Target, heat shock protein 15 from Magnetospirillum: MPDGAMRIDQWLWFARLCKSRGLAQTLIGQGLVRLNRQAVAKAGTPLRPGDEVALPQGRQQLRLKVLALAGRRGPAAEAAGLYLLLDRLPRDDDV

Starting minibinder, 89 residues: HRRRRELRRLRRIVREARRELKRLAKRMPLSPAERQLAKDMKEAMREFINEPEFSRREAEELFEWLAYMPGVPPEFRELFERAERKVRQ

This is the structural model for those sequences.
């Protein structure tokens, strides 16, 4: 039984915040995902309800609070219920 | 019937974009990081195509997300921007 946590890469995929699990792993490897204001170094970093997550999504930077964990990648409405969006800010275009 | 036709149209656009990326990545000299990114993007588009339903807005968001992934080559960005425009039409 997990201690009330799951891997952050899997959670991002189940929450539909990343468009594949591979892209979640890539963002994490690039240091672009933050957990409680700290850059995440490992895709398997434990994530728990109440944590804050920040990541780029398209031309936006998202900051959100984890509301629940998930056992599957469900429909979009179910996925949206896994977190509370705190901020959505434009991010700089690389060019 | 209108919604089903739109879903088929959107699915076709994503499928074509995936094929285009596959061809583009084959002929470009890509770094190992860019090669991995292309694999991940093809997987993302495959996952999207396999969804039972999705909206035009979700398809637009997919391509914006892909076009602006950190480290994306300009050629990939152009491909995804074109695909996004097709979705909006």
């Amino acid at each position: 039984m997990p201690d009330g946590a799951m891997r952050i890469d899997q959670w991002l995929w189940f929450a539909r915040l990343c468009k594949s699990r591979g892209l979640a792993q890539t963002l994490i490897g690039q240091g672009l995902v933050r957990l409680n204001r700290q850059a995440v170094a490992k895709a398997g970093t434990p994530l728990r309800p109440g944590d804050e997550v920040a990541l780029p999504q398209g031309r936006q930077q998202l900051r959100l609070k984890v509301l629940a964990l998930a056992g599957r990648r469900g429909p979009a409405a179910e996925a949206a219920g896994l977190y509370l969006l705190l901020d959505r800010l434009p991010r700089d275009d690389d060019v | 019937h209108r919604r089903r036709r739109e879903l088929r149209r959107l699915r076709r656009i994503v499928r074509e974009a995936r094929r285009e990326l596959k061809r583009l990545a084959k002929r470009m000299p890509l770094s190992p990081a860019e090669r991995q990114l292309a694999k991940d993007m093809k997987e993302a588009m495959r996952e999207f195509i396999n969804e039972p339903e999705f909206s035009r807005r979700e398809a637009e968001e997919l391509f914006e997300w892909l076009a602006y992934m950190p480290g994306v080559p300009p050629e990939f960005r152009e491909l995804f921007e074109r695909a996004e425009r097709k979705v909006r039409q």

The site on the target combines a hydrophobic patch around Leu23, Leu27 and Leu32 with basic loop residues, including Arg16, Lys19, Arg59 and Arg73. The binder meets it mainly with its second and third helices and the loops that follow them. All structures and binding effects described here come from computation, not experiment.

Each design is compared with its parent, the best sequence up to that point. Substituted residues always belong to the binder, and the partners they touch belong to the target.

## Design 1: E53D

Glu53 lies in the loop after helix 2 and has no lasting contact with the target. Shortening it to aspartate is predicted to be harmless. Asp53 also finds no partner and keeps the same charge, so probably little changes at the interface. The starting sequence remains the parent.

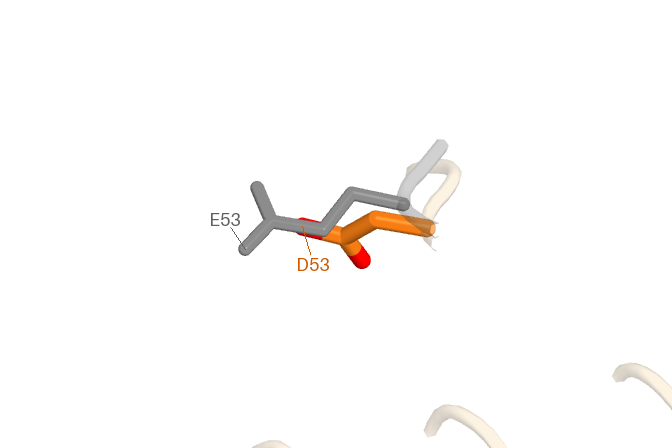
E53D, with the old side chain gray and the new one orange; target residues, blue in these close-ups, are too distant to appear here. These views use one predicted model apiece and draw its polar contacts as dashes; some don't hold up in repeat predictions, and the text doesn't count them.

## Design 2: E58A

Glu58, in helix 3, only grazes the target's Ala76. Alanine here is predicted to be very harmful and is not kept. Ala58 has no stable partner, but so faint a lost contact hardly explains the result. The missing negative charge may matter against this basic surface.

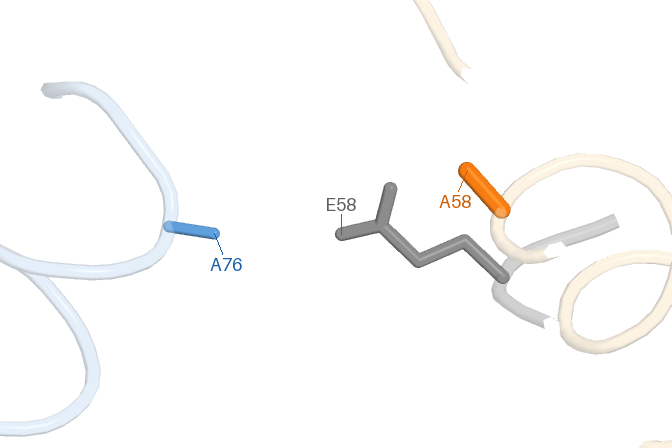
E58A beside the target's Ala76.

## Design 3: F48A

Phe48, in helix 2, makes no persistent contact with the target. Trimming it to alanine is predicted to be helpful, and this design becomes the parent. Ala48 does not touch the target either, but the binder's Glu53 now rests against Pro75 and hydrogen-bonds to the backbone of Ala76. Removing the ring may let the neighboring loop settle onto the target.

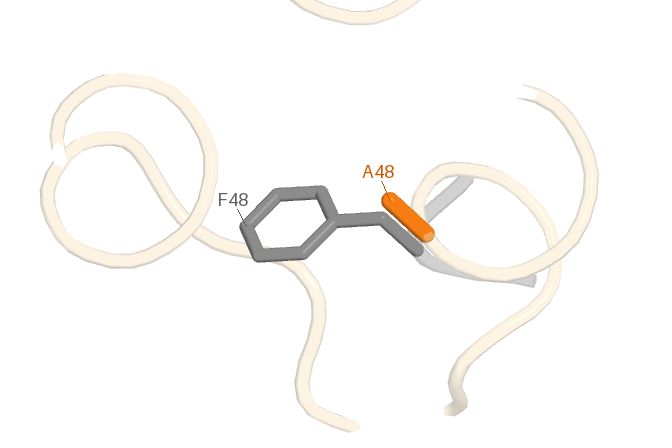
F48A, with no target residue near enough to show.

## Design 4: E53D

The same shortening now falls on a Glu53 that engages the target's Pro75 and Ala76. This time it is predicted to be harmful, and glutamate stays. Asp53 trades both contacts for a salt bridge to Arg16, probably because it cannot reach as far. A substitution's effect can thus depend on the parent that receives it.

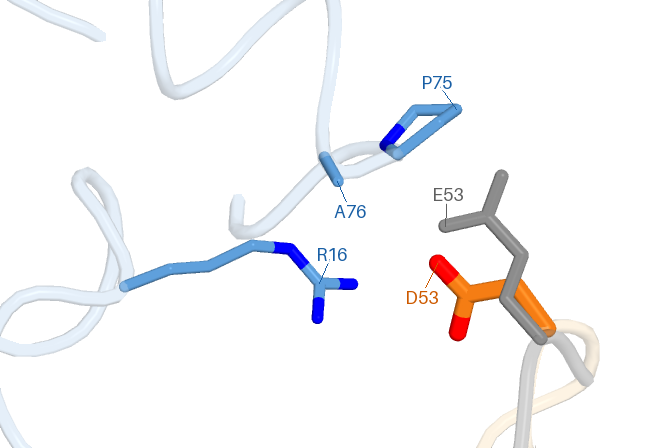
E53D with the target's Arg16, Pro75 and Ala76.

## Design 5: P70Y

Pro70, in the loop after helix 3, nestles against the target's Leu27, Leu32 and Pro56. Tyrosine is predicted to be very harmful and is discarded. The variant cannot be placed reliably on the target, so its contacts are unknown. A large ring may not fit here, and the loop may need proline's rigidity.

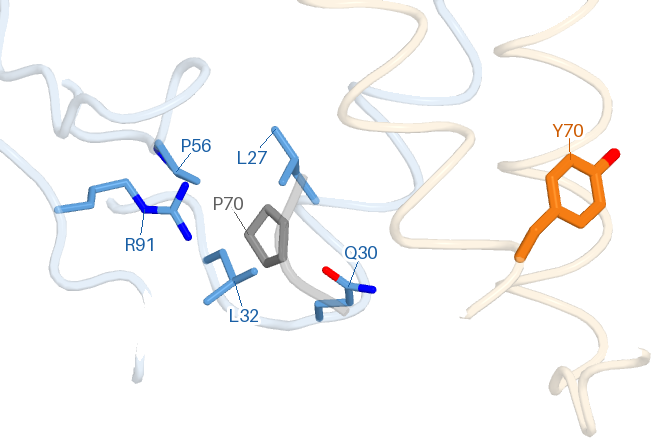
P70Y overlaid on the parent's pose, with the target's Leu27, Gln30, Leu32, Pro56 and Arg91.

## Design 6: E43Q

Glu43, in helix 2, lies against the target's Ser20. Its neutral counterpart, glutamine, is predicted to be harmful, leaving the parent unchanged. Gln43 loses that contact, and the binder's Asp40 loses a backbone hydrogen bond to Ser20, although its Pro70 gains one to Gln30. Since the two side chains are similar in size, charge is the likely difference.

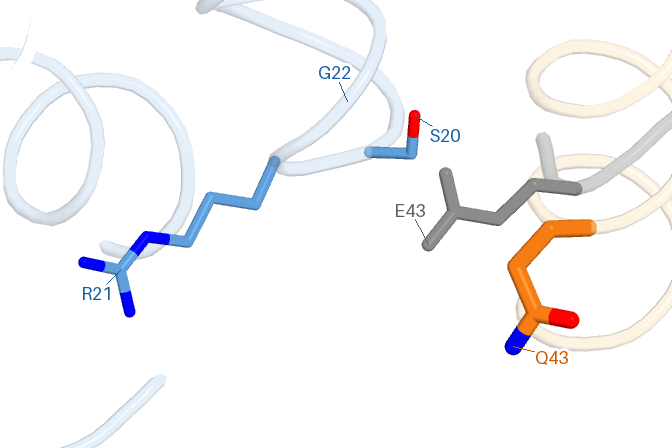
E43Q near the target's Ser20, Arg21 and Gly22.

## Design 7: Y68N

Tyr68, in helix 3, covers the target's Gly58 and Arg59, hydrogen-bonds to Arg59, and makes a backbone hydrogen bond with Arg91. Asparagine is predicted to be harmful, so tyrosine is retained. Asn68 keeps the Gly58 and Arg91 contacts but lets go of Arg59, suggesting that the ring's reach toward that arginine matters.

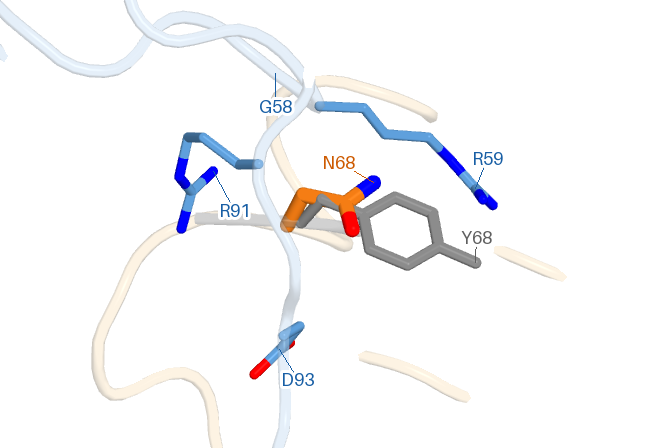
Y68N among the target's Gly58, Arg59, Arg91 and Asp93.

## Design 8: E51I

Glu51, in the loop after helix 2, forms salt bridges with the target's Arg16 and Arg73. Isoleucine is predicted to be very harmful and is dropped. Ile51 merely brushes Arg73. The binder's Glu53 abandons Pro75 and Ala76 for Arg16, and its Asp40 loses the bond to Ser20. A hydrocarbon side chain presumably leaves the arginines short of a countercharge.

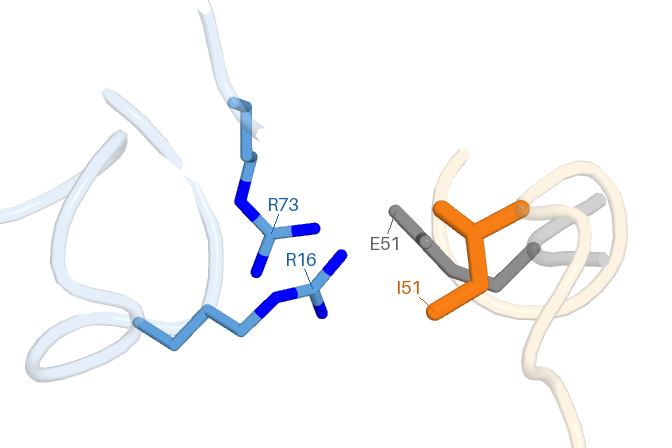
E51I facing the target's Arg16 and Arg73.

## Design 9: E43S

Glu43, which touches the target's Ser20, now becomes serine. The substitution is predicted to be harmful and is not adopted. Ser43 has no stable partner, and the bond from the binder's Asp40 to Ser20 again disappears. New contacts from the binder's Trp65 to the Leu17 backbone and from its Met69 to Thr26 apparently do not compensate. Both neutral replacements point to a role for the charge.

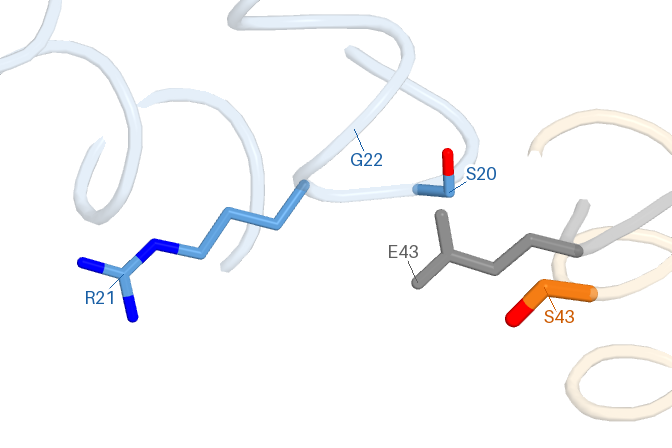
E43S near the target's Ser20, Arg21 and Gly22.

## Design 10: D40M

Asp40, in helix 2, sits against the target's Gly22 and Leu23, hydrogen-bonds to Thr26, and has the backbone hydrogen bond with Ser20. Methionine is predicted to be very harmful, and the parent stands. Met40 still touches Gly22 and Leu23 but makes neither hydrogen bond, while the binder's Glu53 gains contact with Ala76. The longer side chain may crowd this close approach.

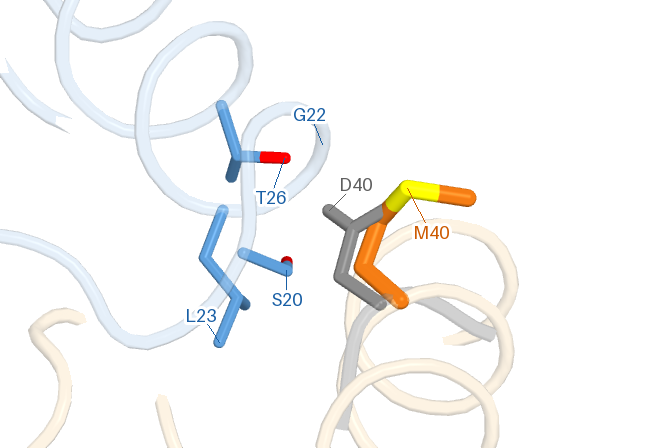
D40M with the target's Ser20, Gly22, Leu23 and Thr26.

## Design 11: M69F

Met69, just past helix 3, leans on the target's Leu23 and Leu27. Phenylalanine is predicted to be helpful and is carried forward alongside F48A. Phe69 keeps both leucines and adds Thr26. The binder's Met41 now reaches Leu23, and its Pro70 makes a backbone hydrogen bond with Gln30. A less flexible hydrophobic side chain may seat this loop better.

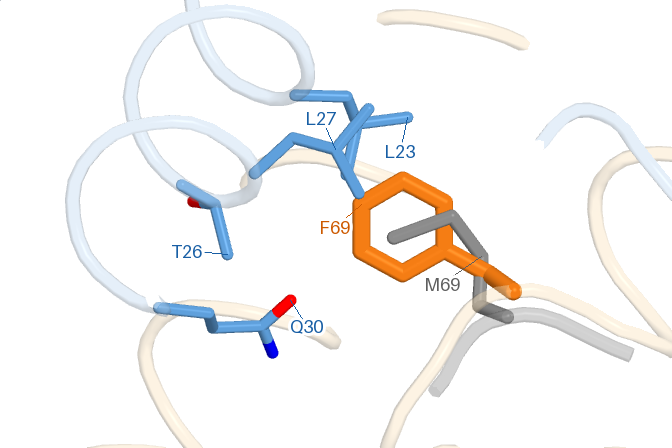
M69F against the target's Leu23, Thr26, Leu27 and Gln30.

## Design 12: P70L

Pro70 now has the Gln30 bond as well as its contacts with the target's Leu27, Leu32 and Pro56. Leucine is predicted to be very harmful and is set aside. No dependable binding arrangement emerges. Hydrophobicity alone seems insufficient, so proline's compact shape or backbone constraint is probably what counts.

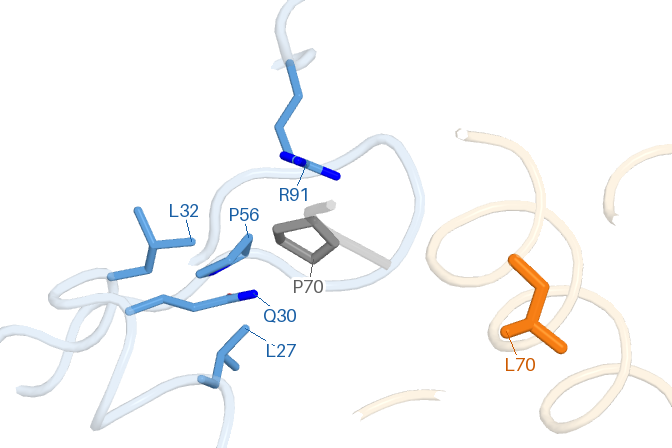
P70L overlaid on the parent's pose, with the target's Leu27, Gln30, Leu32, Pro56 and Arg91.

## Design 13: F69I

Phe69 spans the target's Leu23, Thr26 and Leu27. Isoleucine is predicted to be harmless, though with no gain, so phenylalanine stays. Ile69 touches only Leu23. The binder's Met41 leaves Leu23 and its Pro70 exchanges Leu27 and Gln30 for Arg91, while its Trp65 picks up Leu27. That reshuffling may compensate, and it suggests that phenylalanine's extra contacts are not essential.

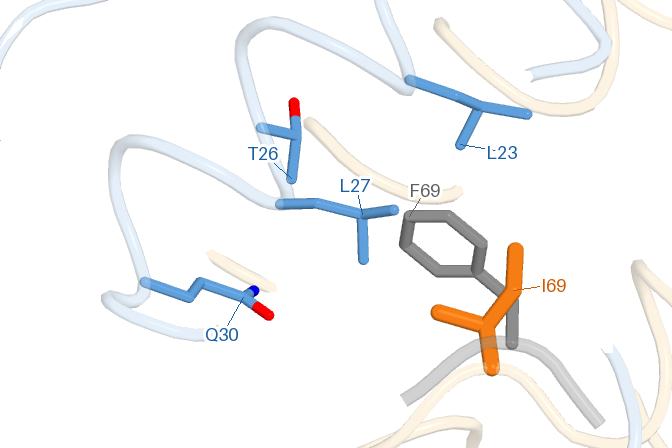
F69I against the target's Leu23, Thr26, Leu27 and Gln30.

## Design 14: E61P

Glu61, within helix 3, has only a glancing contact with the target's Lys19. Proline is predicted to be harmful and is not retained. Pro61 has no lasting partner, although the binder's Glu64 gains a hydrogen bond to the Arg59 backbone. Proline probably distorts the helix, and it also removes an acid near the lysine.

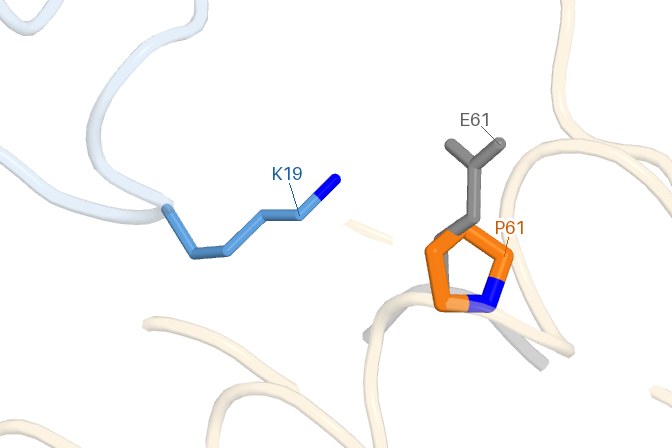
E61P beside the target's Lys19.

## Design 15: P70Y

Tyrosine again replaces Pro70, now in the Phe69 parent, where the proline contacts the target's Leu27, Gln30, Leu32 and Pro56. Once more it is predicted to be very harmful, and proline remains. The variant's position on the target is too uncertain to interpret. Changing the neighbor has evidently not made this spot more tolerant.

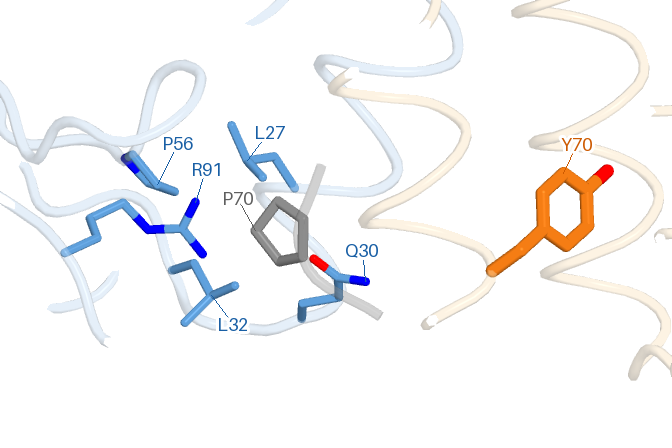
P70Y overlaid on the Phe69 parent's pose, with the target's Leu27, Gln30, Leu32, Pro56 and Arg91.

## Design 16: W65D

Trp65, in helix 3, spreads across the target's Cys18, Lys19, Leu23 and Gln57. Aspartate is predicted to be helpful, and this design becomes the parent. Asp65 lies against Lys19, forms a salt bridge with it, and hydrogen-bonds to the Gly58 backbone. These polar pairings seem to outweigh the lost ring contacts and the departure of the binder's Met41 from Leu23.

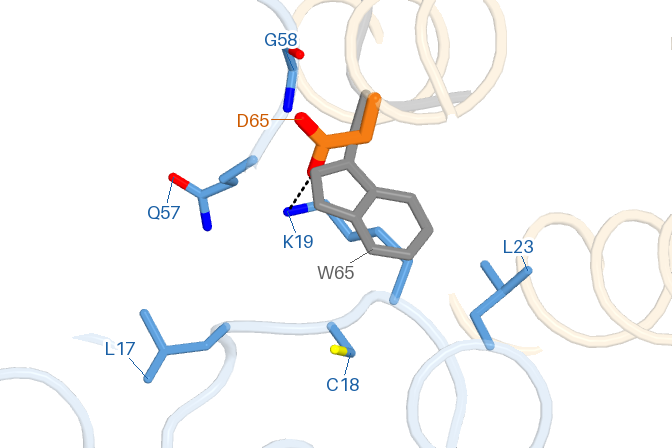
W65D among the target's Leu17, Cys18, Lys19, Leu23, Gln57 and Gly58.

## Design 17: A44F

Ala44, in helix 2, sits against the target's Lys19. Phenylalanine is predicted to be very harmful, so alanine is kept. Phe44 reaches Leu23 as well, and the binder's Arg77 pairs with the target's Asp93. However, the binder's Leu62 loses Lys19 and its Asp40 loses the Ser20 bond. The ring likely wedges apart surfaces that fit closely around alanine.

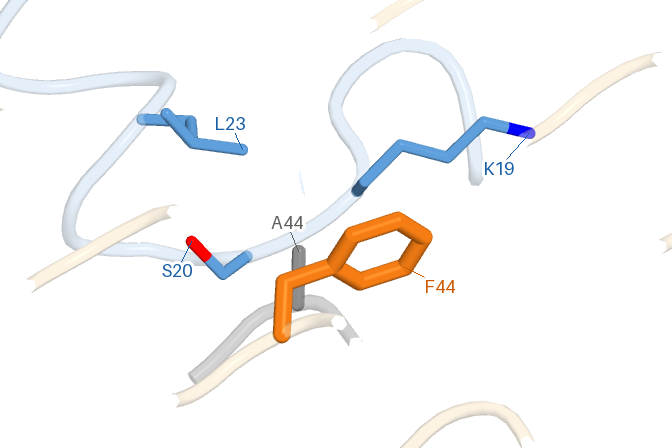
A44F with the target's Lys19, Ser20 and Leu23.

## Design 18: E51D

Glu51 bridges the target's Arg16 and Arg73. The shorter acid is predicted to be harmless, and the parent is unchanged. Asp51 pairs with Arg16 alone, while the binder's Tyr68 loses Gly58 and its Pro70 loses Pro56. Set beside the isoleucine result, this suggests that negative charge matters more than reaching both arginines.

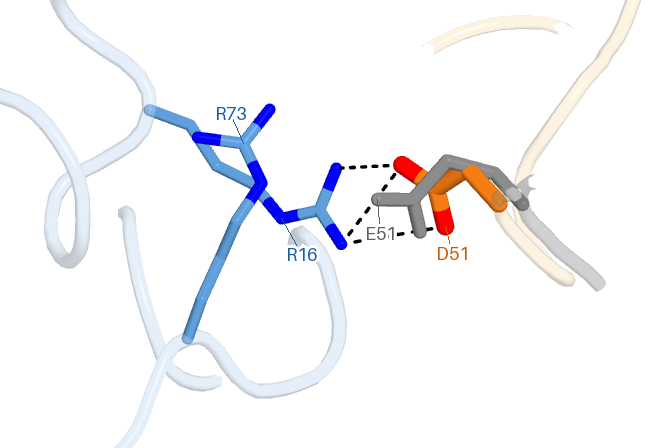
E51D facing the target's Arg16 and Arg73.

## Design 19: D40G

Asp40 contacts the target's Ser20, Gly22, Leu23 and Thr26. Removing its side chain is predicted to be harmless, with no advantage that would displace the parent. Gly40 keeps only the backbone bond with Ser20. The binder's Glu43 gains a hydrogen bond to the Gly22 backbone, its Pro70 touches Arg91, and its Tyr68 leaves Gly58. Since glycine also lacks the charge and the Thr26 bond, methionine's penalty more likely came from bulk.

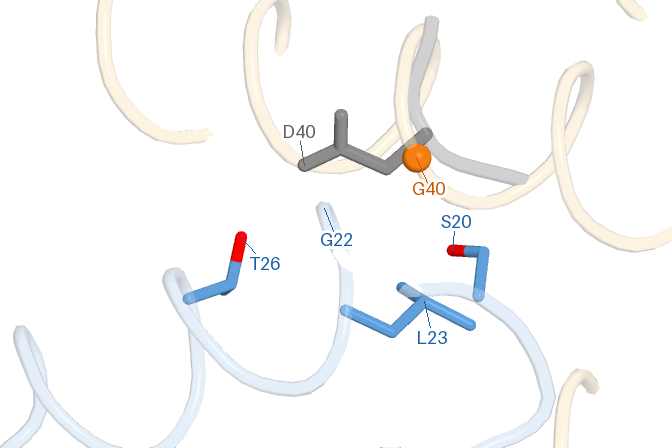
D40G with the target's Ser20, Gly22, Leu23 and Thr26.

## What the target wants

The best design is Design 16, which carries F48A, M69F and W65D. It is predicted to be a large improvement on the start, with a confidently modelled interface.

Final sequence: HRRRRELRRLRRIVREARRELKRLAKRMPLSPAERQLAKDMKEAMREAINEPEFSRREAEELFEDLAYFPGVPPEFRELFERAERKVRQ

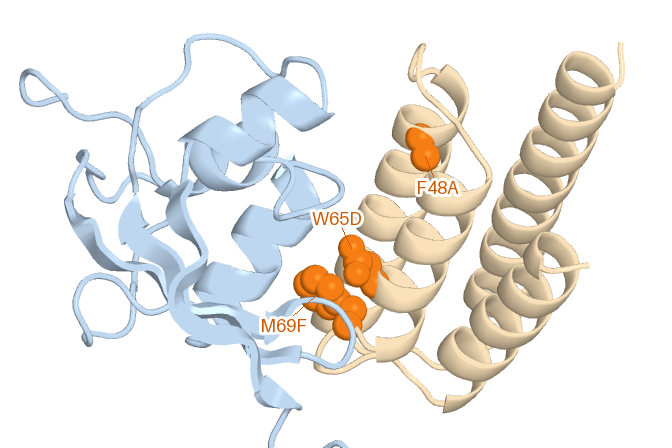
The final complex, with the target pale blue, the binder pale orange, and side chains that differ from the start as orange spheres.

The predictions favor acids facing the target's basic residues: aspartate at binder position 65 for Lys19, and either acid at 51 for Arg16. They also favor keeping the binder's Glu43, Glu58 and Glu61, although their contacts explain little, and the full length of Glu53, which reaches Pro75 when position 48 is alanine.

On the hydrophobic patch, they favor phenylalanine or isoleucine at binder position 69, followed by proline at 70 against the target's Leu27, Leu32 and Pro56. The binder's Tyr68 suits the adjoining Gly58 and Arg59. Along helix 2, small residues fare best at the close approaches, with aspartate or glycine at 40 and alanine at 44. The changes to avoid, on these predictions, are bulk at 40 or 44, loss of the acids, proline within helix 3, and replacement of Pro70.